The starting design was an antibody Fv against a TSCPD domain-containing protein from the Asgard group, possibly a single domain of it. Every structure and binding outcome here was computed, and none was measured.

Target sequence: MTETEYTYNPADGTDTCKISFNFELIEEEGKIIIKQLTIDGEKGCIGHNKSISLLVRDRVIQDLPIEELKEAGCKRASSCSQELAKALELLLKSRNELLE

Starting design: VH: QVQLVESGGGVVQPGRSLRLSCAASGFEVQVVDMHWVRQTTGKGLEWVAIIRFLGVKKYYADSVKGRLTISRDNSKNTLYLQMNSLRVEDTALYYCARDFRKKLFEPGGLAIWGQGTMVTVSS VL: DIQMTQSPSTLSASVGDRVTITCRASQSISNDLAWYQQKPGKAPNLLIYKASNLLSGVPSRFSGSGSGTEFTLTISSLQPDDFATYYCQQYYNLATFGQGTRVEIK

This is the structural model for those sequences.
């Protein structure tokens, strides 16, 4: 069992709530599991972000509804859900770059 | 094809600065661990720095800490080495390299290398 | 800081010889050791990772062994393509290369 920390920040210049996603991750048998998500920032939807953090705890990211998160917009050009989807997709890309 | 191409080397005087670039193709630099390694005839291979995948974690060899900075520009798919306060002992052929991994969170050896860019620090 | 020491620094051998290169770490590095081959004018080429695992495409005459502080690279029957410089590298804590072993034709 291997663990690491991963912080995702929305890109500079993107219209977002400017929150940071702080993941504590483990890898088991090729699956990436969120041990904890902490979302830093108080803009926008505090209750929504707390709920996301609780709902993703101990979840396998490969099982999360990433495509649906991309569709969960708000008044900003990129919502917190859409930025979460981007963060998760980068993790999956990193896994796909493993050799052999 | 996976490829790394370094550039930006040259001849500079001690105390000056230089920025090296490493253009990557066939993969995204942000999703892998990337390294700088340098080589001289006298010392052979010397590891310089690592920037970890997706994160902001960066580590440096003690000999370069505070003077050299690794970074990347994800939109250009390019790794950089900013070299400040250069010394004669920084003269070397500089390679960028991609880490080999069997598991996402564990480092491995350096499987993919560029051809290097030469930096000469002399008066 | 973990020091890596290779021996010998230079080795003369003939085609067909069994060649052994050693690498010693100043402290235990478990099996977090890689071996590289480098030919003049070219970048290093990764041969072995985790002390003993051959990378795909590396000839089976290459083998690695060891753990803790002492490691060996063995070429069972030296071929003309094997005349090169070999480096070990620990990746237990950051990274450190050995000084290299040049394998020359006798």
């Amino acid at each position: 069992m291997t663990e690491t920390e991963y912080t995702y920040n929305p890109a500079d210049g993107t219209d977002t709530c400017k929150i940071s996603f702080n993941f504590e991750l483990i890898e088991e048998e090729g699956k990436i599991i969120i041990k904890q998500l902490t979302i830093d920032g108080e803009k926008g939807c505090i209750g929504h972000n707390k709920s996301i953090s609780l709902l993703v705890r101990d979840r396998v990211i490969q099982d999360l509804p990433i495509e649906e998160l991309k569709e969960a917009g708000c008044k900003r050009a990129s919502s917190c859900s859409q930025e979460l989807a981007k963060a998760l997709e980068l993790l999956l890309k990193s896994r796909n770059e493993l050799l052999e | 094809q996976v490829q790394l191409v370094e550039s930006g080397g040259g001849v500079v005087q001690p105390g000056r600065s230089l920025r090296l670039s490493c253009a990557a193709s066939g993969f995204e630099v942000q999703v892998v661990d990337m390294h700088w390694v340098r080589q001289t005839t006298g010392k052979g291979l010397e590891w310089v720095a690592i920037i970890r995948f997706l994160g902001v974690k960066k580590y440096y060899a003690d000999s370069v800490k505070g003077r050299l900075t690794i970074s990347r520009d994800n939109s250009k798919n390019t790794l950089y080495l900013q070299m400040n306060s250069l010394r004669v002992e920084d003269t070397a052929l500089y390679y960028c390299a991609r880490d080999f991994r069997k598991k996402l969170f564990e480092p491995g050896g350096l499987a993919i290398w560029g051809q290097g860019t030469m930096v000469t620090v002399s008066s | 800081d973990i020091q890596m020491t290779q021996s010998p620094s230079t080795l003369s051998a003939s085609v067909g010889d069994r060649v052994t290169i050693t690498c010693r770490a100043s402290q235990s590095i478990s099996n977090d050791l890689a071996w590289y081959q480098q030919k003049p004018g070219k970048a290093p080429n990764l041969l072995i990772y985790k002390a003993s695992n051959l990378l795909s495409g590396v000839p089976s005459r290459f083998s690695g062994s060891g753990s803790g502080t002492e490691f060996t690279l063995t070429i069972s029957s030296l071929q003309p393509d094997d005349f090169a410089t070999y480096y070990c590298q620990q990746y237990y804590n950051l990274a450190t290369f050995g000084q290299g072993t040049r394998v020359e034709i006798k």

Numbering is sequential along each chain. Binder residues are marked HC (heavy chain) or LC (light chain), and unmarked residues are the target's.

The first two HC loops lay along the target's last helix, with HC V31 against K93 and S94, and HC L54 against L90, L91 and the strand residue Y6. In the third loop, HC R98 formed a salt bridge with E97, HC F100 touched L99, and HC L104 reached I32 and S94. HC F105 rested on T2 to T4 and L25 to E27.

## Mutant 1

Changing L to E at HC position 54 and F to Y at HC position 105 sent computed binding sharply down. No reliable pose emerged. Glutamate may suit the nonpolar patch of Y6, L90 and L91 poorly, but neither mutation was tested alone.

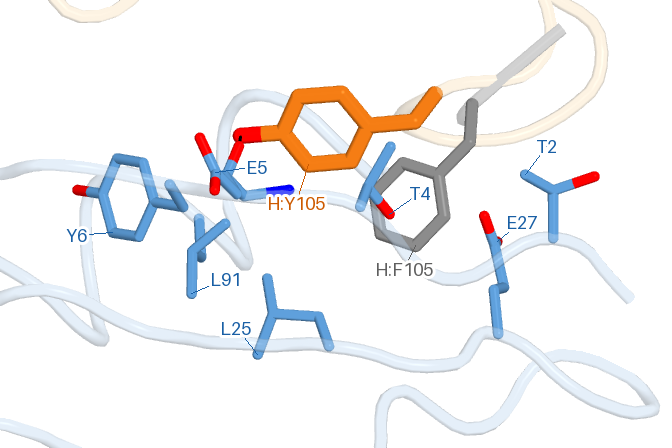
F to Y at HC position 105 near T4, L25 and E27, with the old side chain gray, the new one orange and target residues blue. Dashes in these pictures mark polar contacts in a single prediction; the text goes by what most predictions agree on, which may be fewer bonds.

## Mutant 2

With F to W at HC position 100 and F to H at HC position 105, the mutant ranked lower than the start. Its placement was uncertain. A larger ring beside L99, or a more polar one beside L25, may have fitted less well.

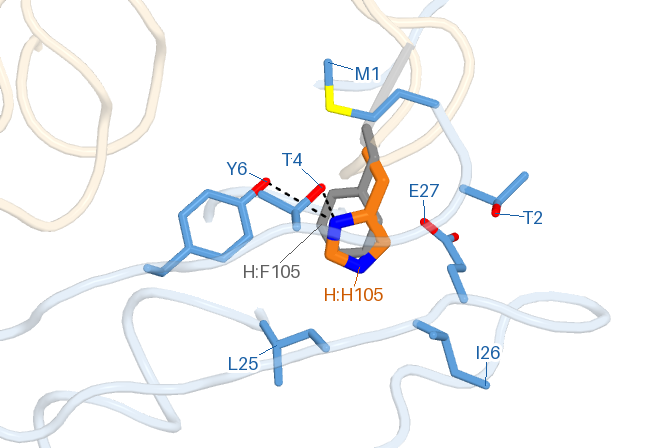
F to H at HC position 105 near T2, L25 and E27.

## Mutant 3

Combining V to S at HC position 31 with F to V at HC position 105 was expected to reduce affinity greatly. The complex could not be modelled reliably, and both smaller side chains plausibly gave up nonpolar packing.

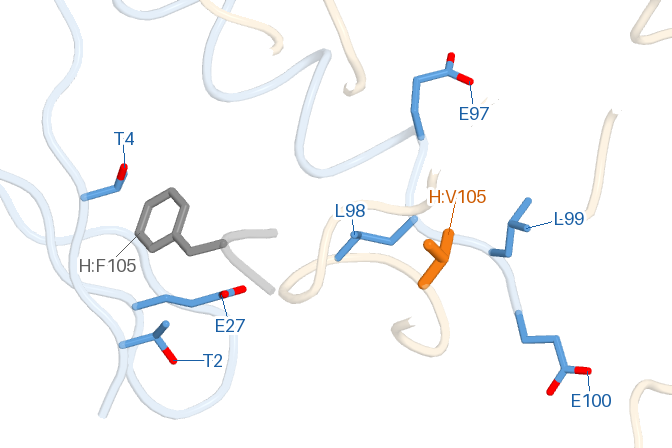
F to V at HC position 105, laid onto the earlier design's pose, with T2, T4 and E27.

## Mutant 4

The mutations V to R at HC position 31 and V to H at HC position 32 came out far behind in the prediction. The valines had rested on K93, S94 and E97. Larger polar groups may have crowded that helix face, though no dependable pose showed this.

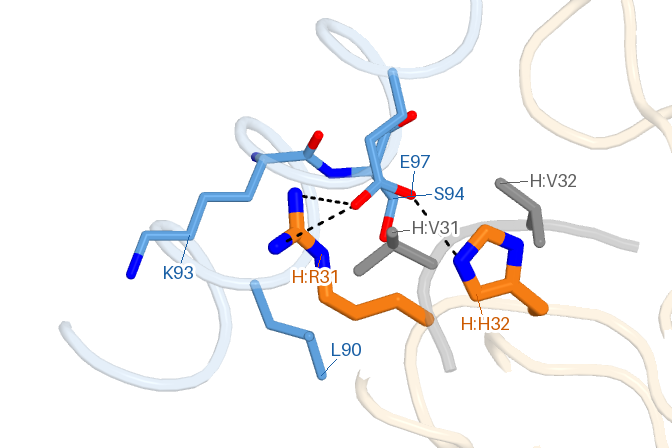
V to R at HC position 31 and V to H at HC position 32 near K93, S94 and E97.

## Mutant 5

After L to P at HC position 104 and F to S at HC position 105, the Fv was expected to be a much weaker binder. Its pose was unresolved. Two large hydrophobic side chains were gone, and proline may also have disturbed the backbone hydrogen bond to E27.

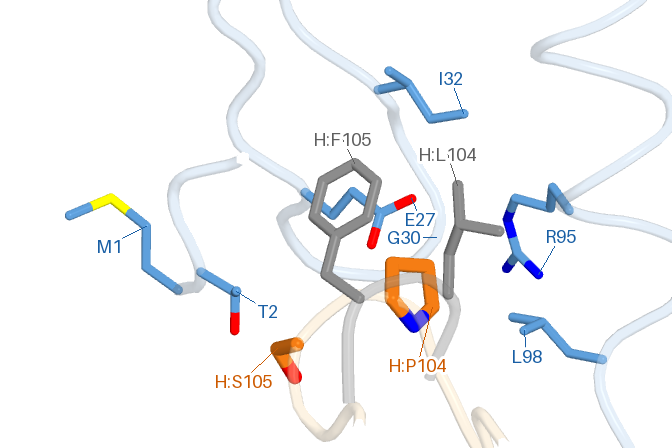
L to P at HC position 104 and F to S at HC position 105 near E27, I32 and L98.

## Mutant 6

Pairing V to A at HC position 31 with F to Y at HC position 105 ranked far lower, leaving the start as the best design so far. Without a trustworthy pose, lost helix packing and an awkward new hydroxyl both remained possible explanations.

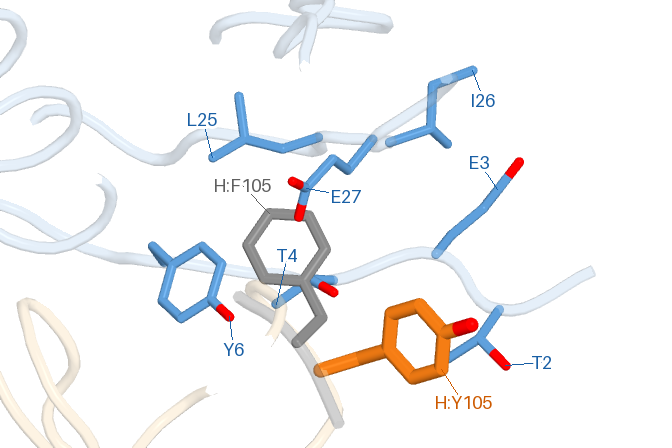
F to Y at HC position 105 near E3, L25 and I26.

## Mutant 7

With V to L at HC position 31 and K to R at HC position 103, computed binding went up, and both mutations were kept. HC L31 retained valine's contacts and also reached E97. HC R103 formed a salt bridge with E27, which lysine had only grazed. These gains apparently outweighed losing HC Q30's contact with L90 and HC L104's hydrogen bond to E27.

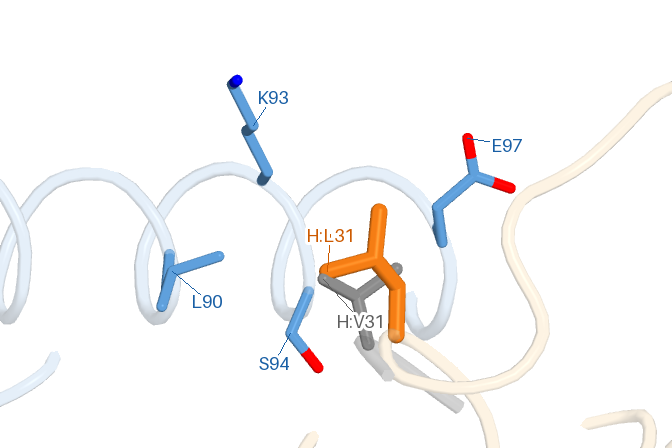
V to L at HC position 31 near K93, S94 and E97.

## Mutant 8

Adding D to N at HC position 33 and K to E at HC position 102 was expected to enhance affinity, making this the best design so far. HC position 33 made no lasting contact either way. HC E102 settled against L99, which lysine had scarcely reached, and LC Y49 joined it. The backbones of HC L104 and HC F105 gained hydrogen bonds to E27, suggesting a better-seated loop.

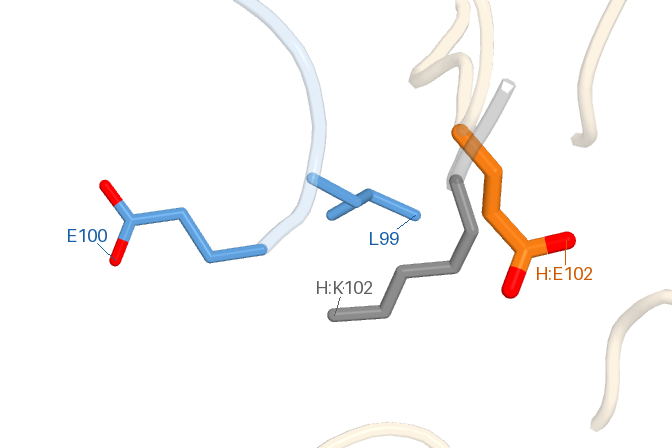
K to E at HC position 102 near L99 and E100.

## Mutant 9

The mutations F to L at HC position 100 and P to L at HC position 107 came out ahead in the prediction and were carried forward. HC L100 still touched L99, while HC L107 merely brushed M1. The benefit may have been indirect: HC Y59 gained contact with M1 and a hydrogen bond to E3, although HC F105 lost T2 and I26.

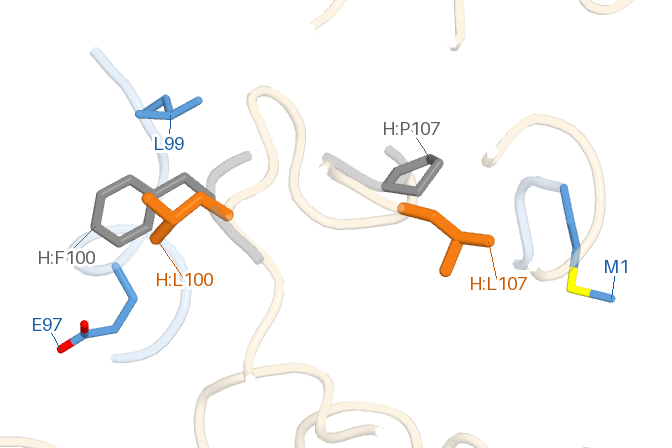
F to L at HC position 100 and P to L at HC position 107 with M1, E97 and L99.

## Mutant 10

Changing L to H at HC position 100 and R to Y at HC position 103 lowered computed binding relative to mutant 9. Contacts with L99 and E27 persisted, but arginine's hydrogen bond to the E27 backbone disappeared. Histidine may also have been a poorer partner for the nonpolar L99.

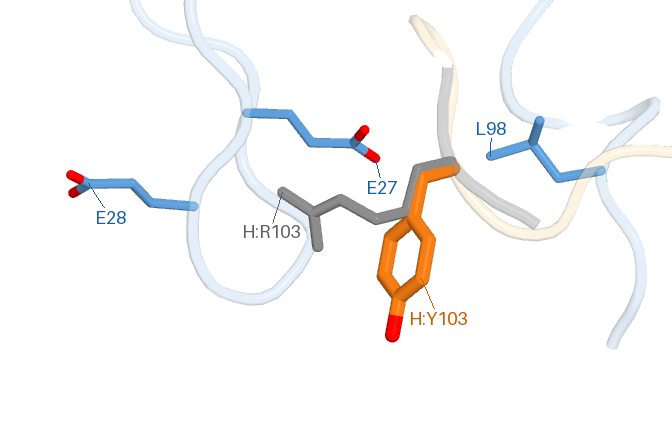
R to Y at HC position 103 near E27, E28 and L98.

## Mutant 11

With L to M at HC position 31 and F to W at HC position 105, the mutant was expected to be a far weaker binder. No pose was convincing. Tryptophan may have been too bulky beside E3, T4 and L25, though methionine could have contributed.

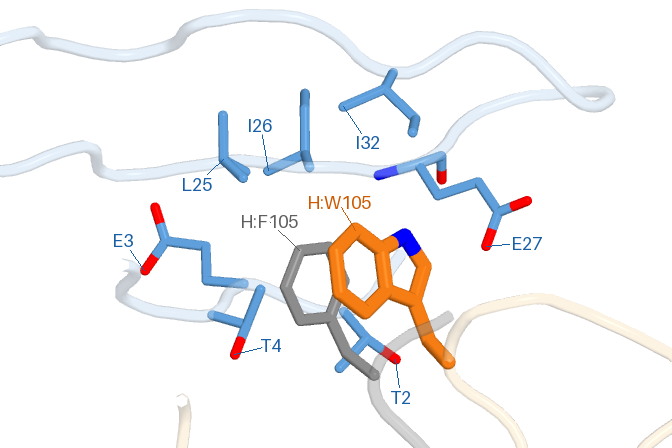
F to W at HC position 105 near E3, T4 and L25.

## Mutant 12

The pair Y to R at LC position 49 and Y to H at LC position 91 ranked lower. LC R49 still touched L99, LC H91 lost a marginal contact with M1, and HC Y59 stopped packing against E3. An aromatic ring may cover L99 better than a charged side chain.

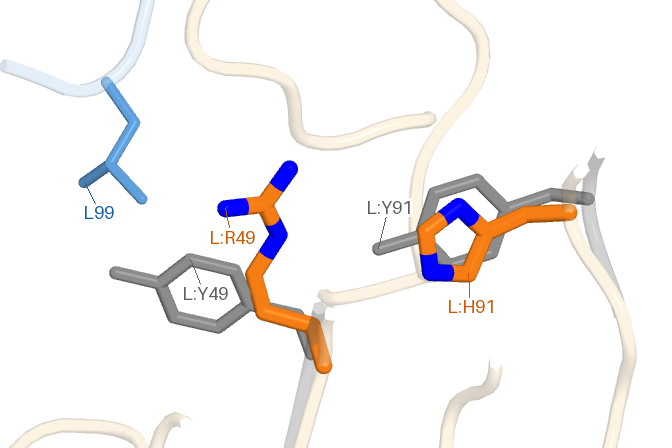
Y to R at LC position 49 and Y to H at LC position 91 with L99.

## Mutant 13

Introducing F to Y at HC position 53 and R to T at HC position 98 was expected to reduce affinity. HC Y53 only skimmed S94, and the short threonine lost the salt bridge to E97. A bridge from HC K57 to E5 also vanished, and new contacts elsewhere apparently did not compensate.

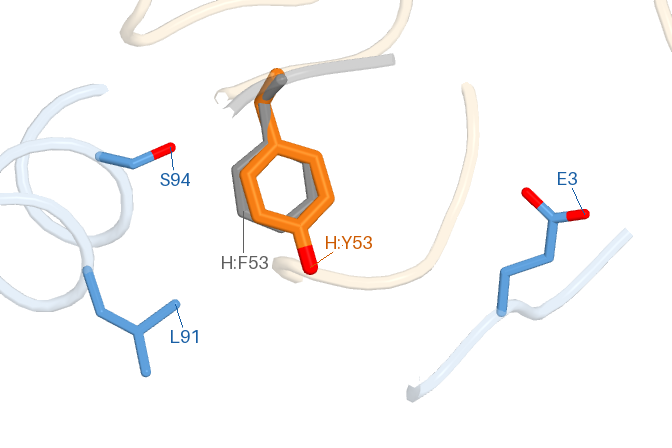
F to Y at HC position 53 near E3, L91 and S94.

## Mutant 14

Together, F to Y at HC position 105 and Y to N at LC position 92 came out behind in the prediction. HC Y105 still lay against E3, T4 and L25, and LC N92 kept a backbone hydrogen bond with M1. The contacts did not explain the decline.

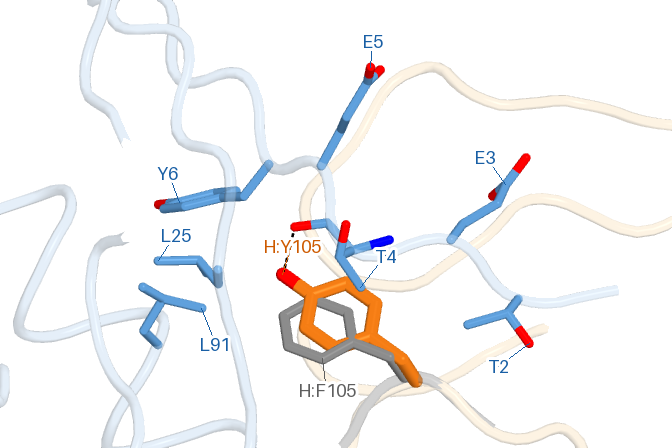
F to Y at HC position 105 near E3, T4 and L25.

## Mutant 15

Changing F to W at HC position 27 and R to K at HC position 101 left computed binding about level, so mutant 9 remained the best design so far. HC position 27 stayed peripheral. HC K101 preserved the contact with L98 and the backbone hydrogen bond with L99.

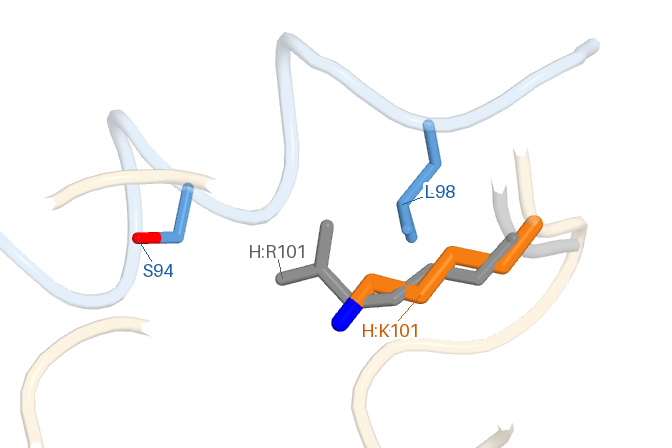
R to K at HC position 101 near S94 and L98.

## Mutant 16

With R to P at HC position 101 and R to Y at HC position 103, the Fv was expected to be a stronger binder, and both mutations were retained. HC P101 kept the L98 contact and the backbone bond with L99. HC Y103 lost arginine's hydrogen bond but spread across E27, E29 and G30. In mutant 10 the same tyrosine had reached only E27, so proline may have shaped the loop to suit it.

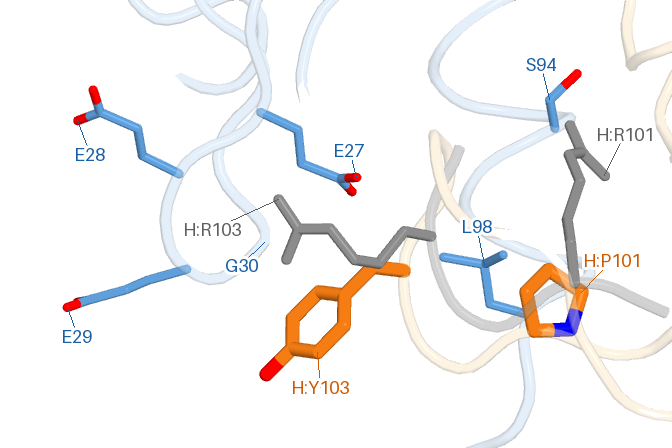
R to P at HC position 101 and R to Y at HC position 103 near E27, E29, G30 and L98.

## Mutant 17

The combination of Q to G at HC position 30 and F to Y at HC position 105 ranked far lower than mutant 16 and yielded no reliable pose. HC Q30 had hardly touched L90, whereas HC F105 had been extensively packed. The hydroxyl may have disrupted that fit, or glycine may have loosened the first loop.

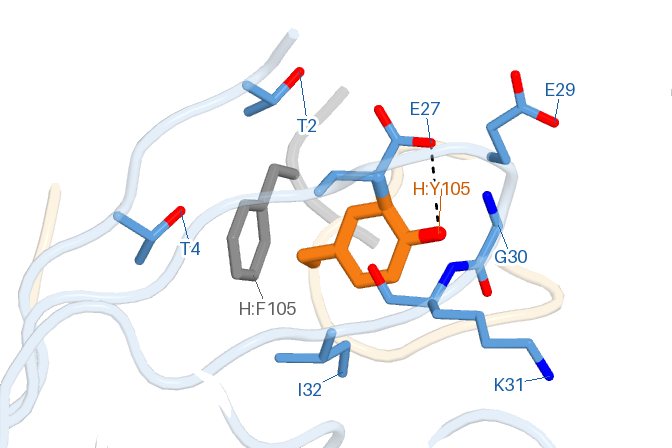
F to Y at HC position 105 near T2, T4, E27 and I32.

## Final design and target preferences

Mutant 16 was the best overall and came out far ahead of the start in the prediction.

Final design: VH: QVQLVESGGGVVQPGRSLRLSCAASGFEVQLVNMHWVRQTTGKGLEWVAIIRFLGVKKYYADSVKGRLTISRDNSKNTLYLQMNSLRVEDTALYYCARDLPEYLFELGGLAIWGQGTMVTVSS VL: DIQMTQSPSTLSASVGDRVTITCRASQSISNDLAWYQQKPGKAPNLLIYKASNLLSGVPSRFSGSGSGTEFTLTISSLQPDDFATYYCQQYYNLATFGQGTRVEIK

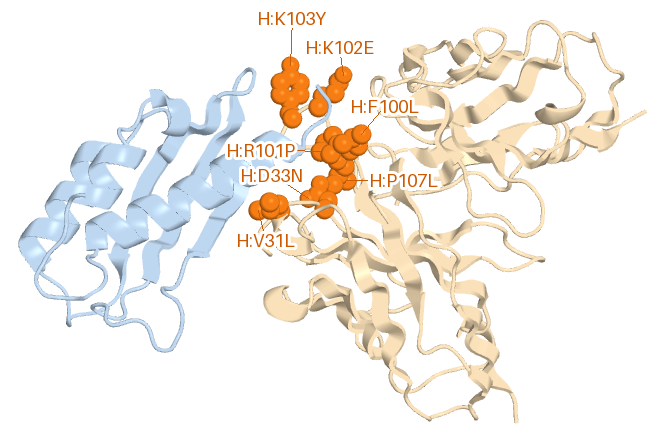
The final complex, with the target pale blue, the binder pale orange and side chains that differ from the start as orange spheres.

The predictions favored hydrophobic coverage of the target's last helix and neighbouring strands. HC L31, HC V32, HC F53 and HC L54 lined the helix, HC R98 supplied a long, positive side chain for E97, and HC L104 and HC F105 engaged the strands through packing and backbone hydrogen bonds. HC L100, HC E102 and LC Y49 surrounded L99. HC position 101 kept its backbone bond with arginine, lysine or proline, and tyrosine at HC position 103 was favored alongside that proline.

The predictions argued most consistently against replacing HC F105, since every mutant that did so ranked lower, although each carried a second mutation. With the same caveat, they disfavored small or polar residues and methionine at HC position 31, negative charge at HC position 54, histidine or tryptophan at HC position 100, and loss of the salt bridge to E97.